Varying a minibinder against an HTH asnC-type domain-containing protein

The target is an HTH asnC-type domain-containing protein.

Target sequence: MILDKFDYALLMHLQKDCLTPLRELADAVHLSTASVQRRIQKLREHGYITGHTAILDPDKLNQVITIMVEVRVNKTHIADLDLLKQSFSRPEVQQCYYVTGEADFILILLVPSMSRFQALCDELFHCNSNVEWFKTTVVLDRVKVSLDVVNPEN

Starting binder: SYFERRKRALLAVLERLRGEDPALAEEMRTHLDEMLQLIKRVNEALAQGNAGKGPLHYFNFSRVDVVEFVAIQLRKRGVDVSSV

Modelled complex:
Amino acid sequence: MILDKFDYALLMHLQKDCLTPLRELADAVHLSTASVQRRIQKLREHGYITGHTAILDPDKLNQVITIMVEVRVNKTHIADLDLLKQSFSRPEVQQCYYVTGEADFILILLVPSMSRFQALCDELFHCNSNVEWFKTTVVLDRVKVSLDVVNPEN
Amino acid sequence: SYFERRKRALLAVLERLRGEDPALAEEMRTHLDEMLQLIKRVNEALAQGNAGKGPLHYFNFSRVDVVEFVAIQLRKRGVDVSSV
């Protein structure tokens, strides 16, 4: 599939508000609503649009502490690595990255308290023989948190 | 100390807040106390030569950082923290 300028414009609008009505999208990109609907369907089918979710405020939902954890592992097999990745698929782990450098993983966690975080450390790290060490950095302020993709035509 | 001056300013804000929003003041006081206690436990492990055996392996969070964290949360809730 090859995207044109209308497809990119639709993606940028939907990225900001996925509930934007078809008529508003059509007006904004100068296409018919039928054309917009067909383009969006193709964008979903080809995997350019992977989901539609609400963006929640963690502070209002009592998840006021954001923590970055760097994890070093001493695993020896790909199967052990896959099991470790699966163990990090917990709800409290908002993001998990397998990275280059001294650490092997970077985790972003949302928790309501440091007491809850300490309990999670026991479950995820202290009781896991594949974890060599972990390093904790507490986020002072969520200055910008976004999954937006920049417009590739810029 | 710099930490003690900033902590004192923060505690004054929390005391004033108790009259206006006691639930928020208690929430923030709990975070402050828990975080400072955790730093103390980590530092005690370091002083005894047990850096990798404390409640956290490595912890990059100072006492001044705790004051800043709480002040930032209060400011996001509309509380004046300019004295901190």
């Amino acid at each position: 599939m090859i995207l044109d300028k209308f497809d990119y414009a639709l993606l940028m609008h939907l990225q900001k508000d996925c509930l934007t009505p078809l008529r508003e999208l059509a007006d904004a990109v100068h296409l018919s609503t039928a054309s917009v609907q067909r383009r969006i369907q193709k964008l979903r089918e080809h995997g350019y649009i992977t989901g539609h979710t609400a963006i929640l405020d963690p502070d209002k939902l009592n998840q006021v502490i954001t923590i970055m954890v760097e994890v070093r592992v001493n695993k020896t097999h790909i199967a052990d690595l896959d099991l470790l990745k699966q163990s990090f698929s917990r709800p409290e782990v908002q993001q998990c990255y397998y990275v280059t450098g001294e650490a092997d993983f970077i985790l972003i966690l949302l928790v309501p308290s440091m007491s809850r975080f300490q309990a999670l450390c026991d479950e995820l790290f202290h009781c896991n023989s594949n974890v060599e060490w972990f390093k904790t950095t507490v986020v002072l302020d969520r200055v910008k948190v976004s999954l937006d993709v920049v417009n590739p035509e810029n | 100390s710099y930490f003690e001056r900033r902590k004192r300013a923060l505690l004054a804000v929390l005391e004033r807040l108790r009259g206006e929003d006691p639930a928020l003041a208690e929430e923030m006081r709990t975070h402050l106390d828990e975080m400072l206690q955790l730093i103390k436990r980590v530092n005690e492990a370091l002083a005894q030569g047990n850096a990798g055996k404390g409640p956290l392996h490595y912890f990059n969070f100072s006492r001044v950082d705790v004051v800043e964290f709480v002040a930032i949360q209060l400011r996001k809730r509309g509380v004046d923290v300019s004295s901190v």

All structures and binding changes here come from computer prediction, with nothing measured in the lab.

Problem: The binder's strand residue F59 rests against the target's M114, T136 and V138. What does the mutation F59→E do?

Solution: Computed binding holds steady, and the starting design remains the baseline, the best design so far. The glutamate only grazes the target's T136, which suggests that the ring's contacts contribute little.

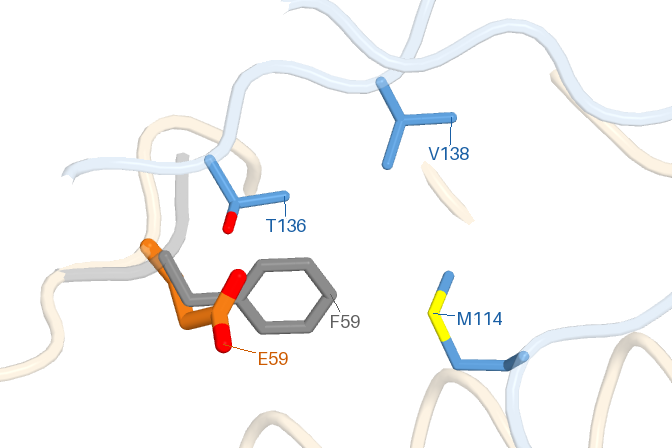
F59→E beside the target's M114, T136 and V138, with the old side chain gray, the new one orange and target residues blue. Here and below, any dashes link polar atoms that lie close in one sampled model; the discussion ignores those that don't recur across predictions.

Problem: Just past the strand, the binder's N60 shares a backbone hydrogen bond with the target's T136. How does N60→Q fare?

Solution: Predicted binding is about the same, so N60 stays. The longer glutamine reaches the target's K135 and T137 to no evident benefit. The backbone bond, which needs no particular side chain, persists.

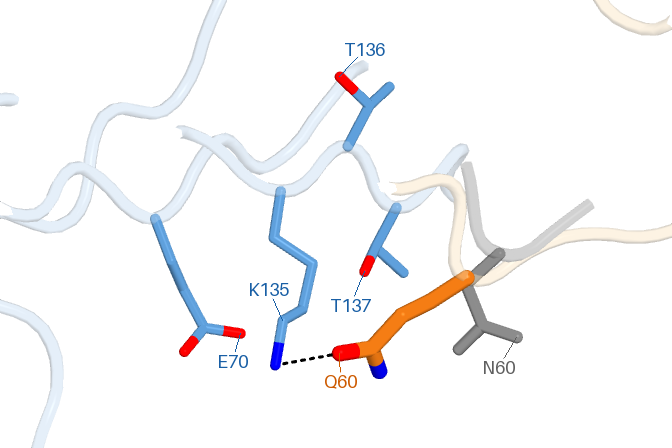
N60→Q with the target's K135, T136 and T137.

Problem: In the binder's second helix, H31 touches the target's V64 and E34 hydrogen-bonds to its S115. What if H31→D and E34→S accompany N60→Q?

Solution: Computed binding goes down, and the baseline stands. Neither D31 nor S34 keeps a steady hold on the target, and the binder's M35 loses the target's I65, while Q60 retains its backbone bond. Since N60→Q alone is neutral, one or both helix mutations are probably responsible.

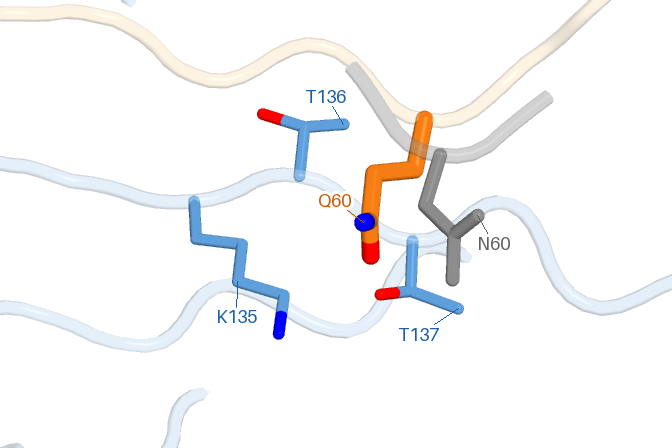
N60→Q near the target's K135, T136 and T137.

Problem: F69, in the binder's third helix, lies against the target's I65 and L140. What follows from F69→L?

Solution: This variant is expected to be a weaker binder and is dropped. Leucine still meets the target's L140 but misses I65. Though hydrophobic, it seems too small to span this nonpolar patch.

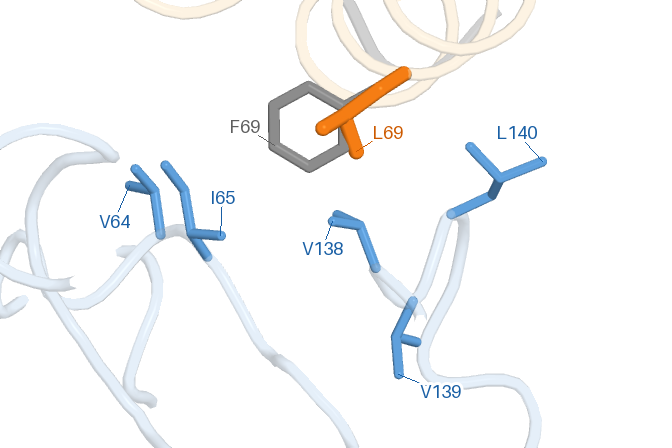
F69→L facing the target's V64, I65, V138 and L140.

Problem: The binder's loop residue F61 leans on the target's V138. What is the effect of F61→V?

Solution: Computed binding goes up, and V61 enters the baseline. Valine keeps the contact with the target's V138. Elsewhere, the binder's E34 gains a hydrogen bond to the backbone of the target's S115, and its P55 meets the target's H126 and V131, though its L56 stops packing against the target's F134. A smaller side chain may let the whole binder settle more snugly.

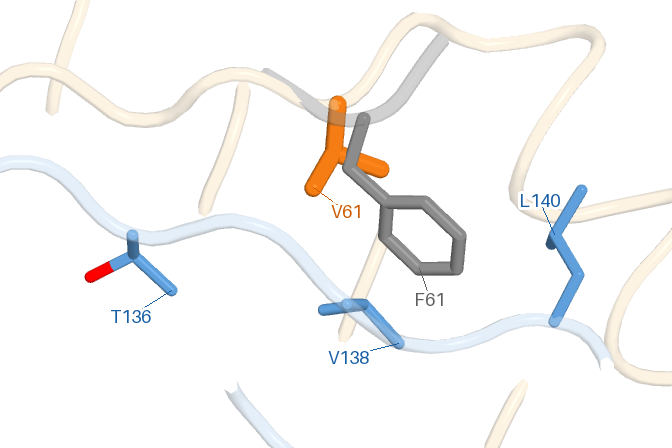
F61→V with the target's T136, V138 and L140.

Problem: E68, in the binder's third helix, touches the target's L140. Does E68→D matter?

Solution: Computed binding hardly moves, and E68 is retained. Aspartate carries the same charge and still touches the target's L140, so the extra length appears unnecessary.

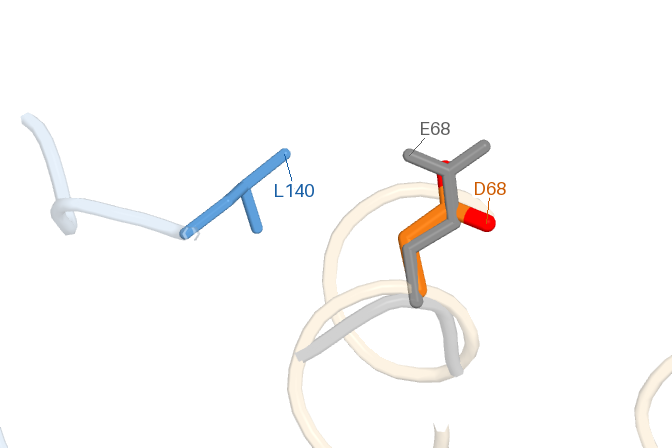
E68→D next to the target's L140.

Problem: With V61 in place, the binder's F69 contacts the target's I65, V138 and L140. How does F69→L do in this setting?

Solution: Again computed binding goes down, so F69 stays. Leucine holds only the target's L140, and the binder's M35 parts from the target's I65. The same result in two backgrounds strengthens the inference that this position needs a broad side chain.

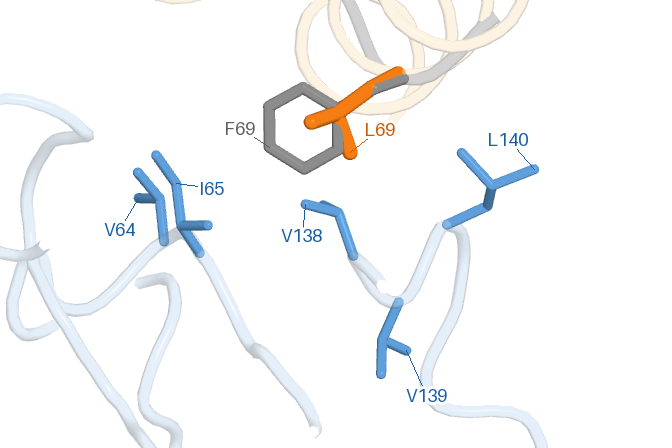
F69→L beside the target's I65, V138 and L140.

Problem: P55, in the loop before the binder's strand, nestles among the target's F125, H126, V131 and F134. What comes of P55→L?

Solution: The variant is expected to bind about as well, and the baseline keeps proline. Leucine touches the same target residues and adds W133. This largely nonpolar site seems to accept either side chain, and an added contact need not bring a gain.

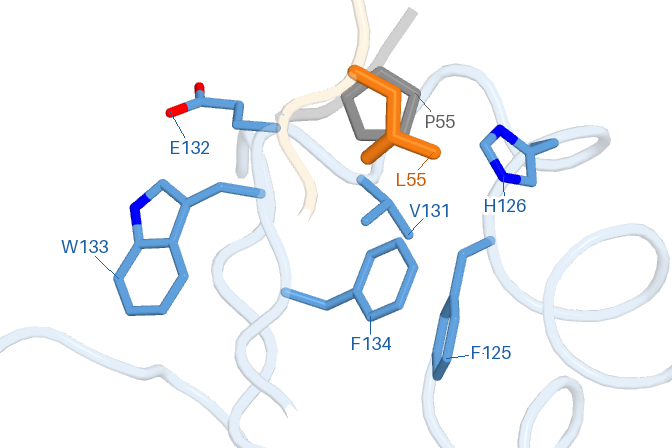
P55→L among the target's F125, H126, V131, W133 and F134.

Problem: The binder's strand pairs with the target's through backbone hydrogen bonds, L56 with the target's E132 and F134, and Y58 with its F134 and T136. Y58 also lies across the target's W133 and K135, while E27, in the binder's second helix, brushes the target's V64. What do E27→D, L56→F and Y58→K do together?

Solution: They give what is expected to be a weaker binder, and none is kept. D27 and F56 make no lasting target contact. K58 keeps the target's K135 and T136 but loses W133 and F134. Frayed strand pairing is a plausible cause, as is placing lysine beside lysine, but this step cannot separate the mutations.

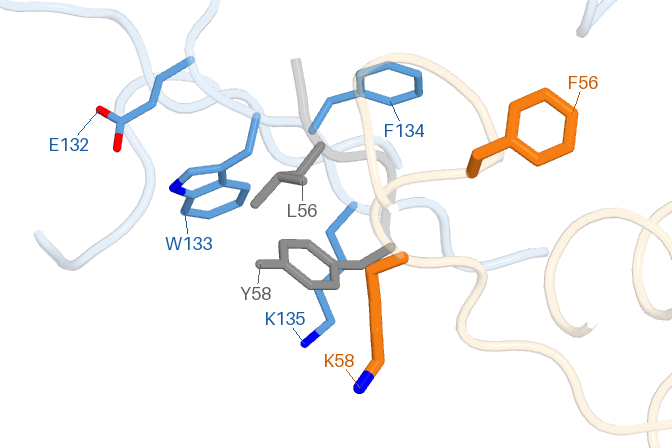
Y58→K and L56→F along the target's E132, W133, F134 and K135.

Problem: The binder's H31 now skims the target's V64, I65, P112 and S113. Its Y58 covers the target's W133 and K135, and its N60 touches the target's K135 and hydrogen-bonds to T136 and T137. What about H31→F, Y58→I and N60→L?

Solution: Computed binding goes down sharply, leaving the baseline in place. F31 presses on the target's I65 and M114, while the binder's E34 and M35 lose the target's S115 and I65, respectively. I58 and L60 keep their backbone bonds, but the contact with the target's W133 and the bond to its T137 vanish. A displaced helix or the missing tyrosine ring could each contribute.

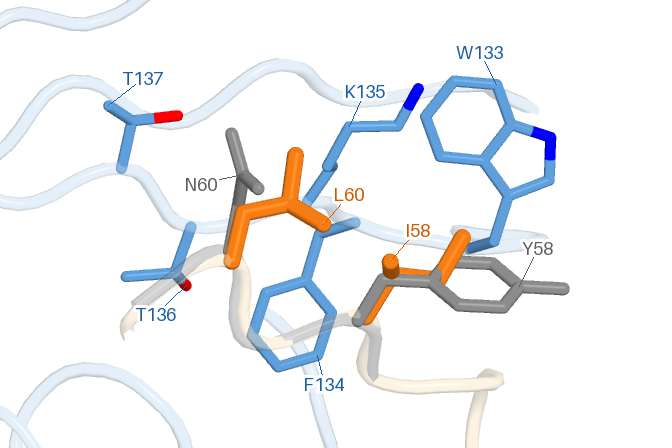
Y58→I and N60→L along the target's W133 through T137.

Problem: The binder's N60 hydrogen-bonds to the target's T137 and to the backbone of T136. What does N60→L do alone?

Solution: Predicted binding is essentially unchanged, and N60 stays. Leucine gives up the bond to the target's T137 but keeps the backbone pairing and the contact with K135. The previous step's drop therefore probably involves the binder's position 31, position 58 or both.

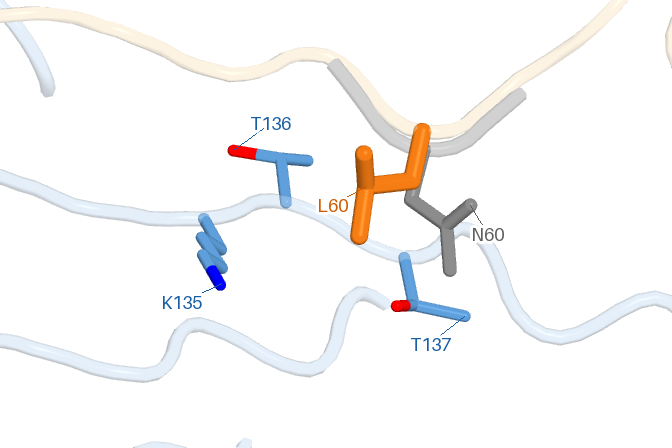
N60→L opposite the target's K135, T136 and T137.

Problem: The binder's F69 spans the target's I65, V138 and L140. Where does F69→W lead?

Solution: The design is expected to be a stronger binder, and W69 joins V61 in the baseline. Tryptophan contacts the target's V64 along with I65 and L140, and the binder's H31 settles against the target's S113. The larger ring system likely covers more of the hydrophobic patch, consistent with leucine's poorer showing.

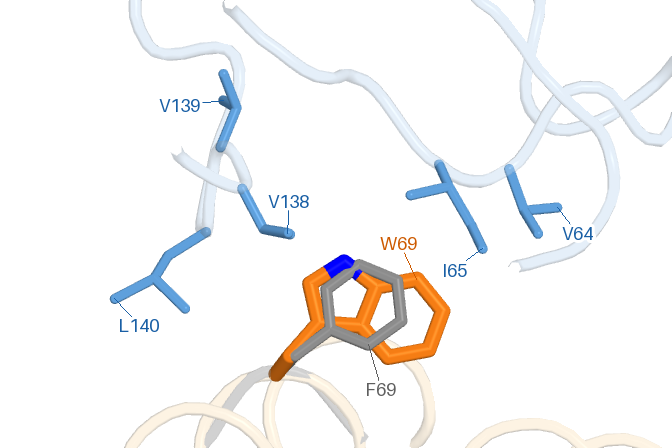
F69→W over the target's V64, I65, V138 and L140.

Problem: The binder's W69 sits on the target's V64, I65 and L140. What happens with W69→I?

Solution: Computed binding goes down a long way, so tryptophan stays. Isoleucine touches the target's V138 and L140 but reaches neither V64 nor I65. The binder's M35 also loses the target's I65, and its E34 loses hydrogen bonds to the target's backbone. A large aromatic here may both cover the patch and help seat the second helix.

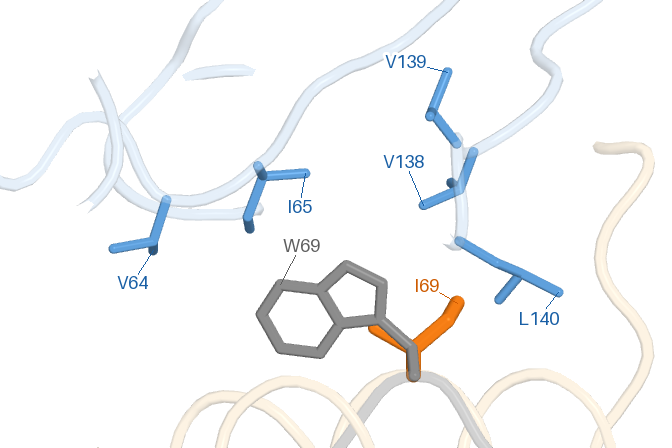
W69→I with the target's V64, I65, V138 and L140.

Problem: The binder's Y58 lays its ring against the target's W133 and K135. Does Y58→F, which removes the hydroxyl, change anything?

Solution: Computed binding stays level, and Y58 remains. Phenylalanine preserves the ring contacts and the backbone bonds to the target's F134 and T136, so the hydroxyl looks dispensable.

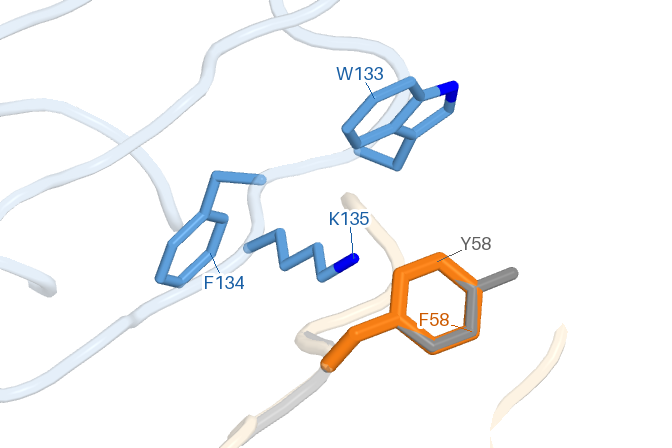
Y58→F against the target's W133, F134 and K135.

Problem: The binder's E34 hydrogen-bonds to the target's S115 side chain and to the backbone of its M114 and S115. How does E34→D compare?

Solution: No real change in binding is predicted, and the baseline keeps E34. The shorter aspartate only just reaches those target residues, and the binder's H31 slips off the target's S113. These hydrogen bonds may be worth less than they look, perhaps because water competes for the same groups.

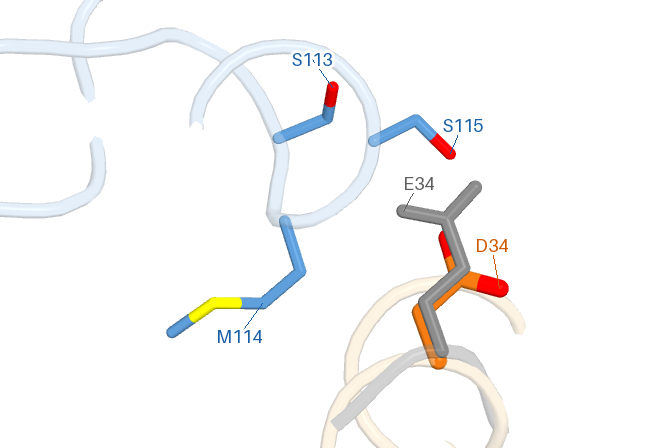
E34→D near the target's S113, M114 and S115.

Problem: I72, in the binder's third helix, rests on the target's L140. What does I72→L bring?

Solution: Expected binding is much the same, so I72 stays. Leucine meets the same target residue, suggesting that the branching of this hydrophobic side chain matters little.

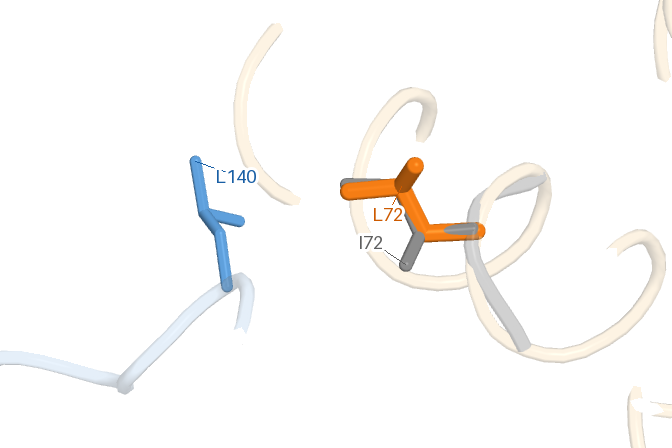
I72→L beside the target's L140.

Problem: The binder's L56 pairs with the backbone of the target's E132 and F134, its F59 now touches the target's T136, and its E68 grazes the target's L140. What results from L56→I, F59→L and E68→Q?

Solution: Computed binding goes up, and all three mutations enter the baseline. I56 and L59 keep their predecessors' contacts, Q68 sits more firmly on the target's L140, and the binder's N60 and V61 both gain packing against the target's T137. Beta-branched isoleucine may steady the strand, and neutral glutamine may suit a nonpolar neighbor, but no mutation can be credited individually.

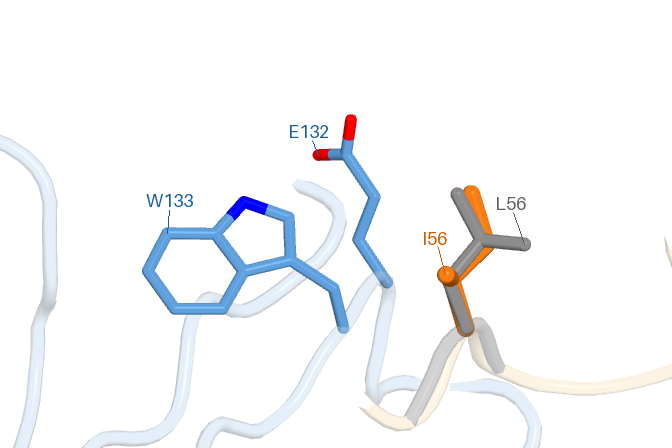
L56→I alongside the target's E132 and W133.

Problem: M35, in the binder's second helix, contacts the target's I65 and M114. The binder's V61 touches the target's T137 and V138, and R77, in its third helix, brushes the target's V64. How do M35→V, V61→L and R77→Y fare?

Solution: Computed binding goes down steeply, and the mutations are discarded. The prediction cannot place the binder reliably on the target, so there are no contacts to explain the loss. Giving up methionine's reach or enlarging position 61 might contribute.

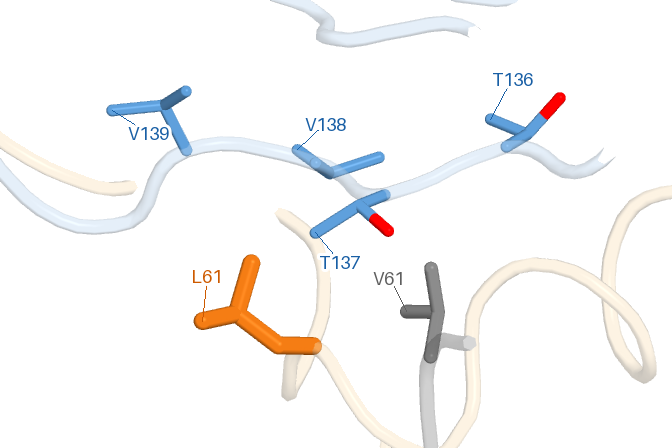
V61→L with the target's T136, T137, V138 and V139.

The best design overall carries L56→I, F59→L, F61→V, E68→Q and F69→W. Its interface is confidently modelled, and it is expected to be a much stronger binder than the starting design.

Final binder: SYFERRKRALLAVLERLRGEDPALAEEMRTHLDEMLQLIKRVNEALAQGNAGKGPIHYLNVSRVDVVQWVAIQLRKRGVDVSSV

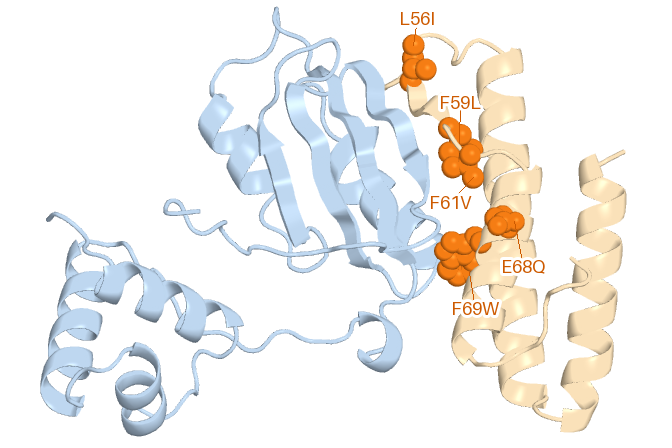
The final complex, with the target pale blue, the binder pale orange and side chains that differ from the start as orange spheres.

For this target, the predictions favor a binder that pairs a strand with the target's E132 to T136 and covers the hydrophobic patch formed by its V64, I65, V138 and L140. The clearest preferences are a large aromatic at binder position 69, with tryptophan ahead of phenylalanine, and compact valine over phenylalanine at 61. Tyrosine and phenylalanine both suit position 58, while I56, L59 and Q68 are favored as a set.

Around that core, the binder's M35 and L38 supply hydrophobic contact with the target's M114, its R41 hydrogen-bonds to the target's Q118, and its K76 forms a salt bridge with the target's D59, although none of these is tested alone. Binder positions 55, 59, 60 and 72 tolerate the single mutations tried, and 34 accepts either acidic residue.

The predictions argue most directly against leucine or isoleucine at binder position 69. They also disfavor combinations that loosen the strand pairing, remove the ring at 58 or strip contacts from the second helix.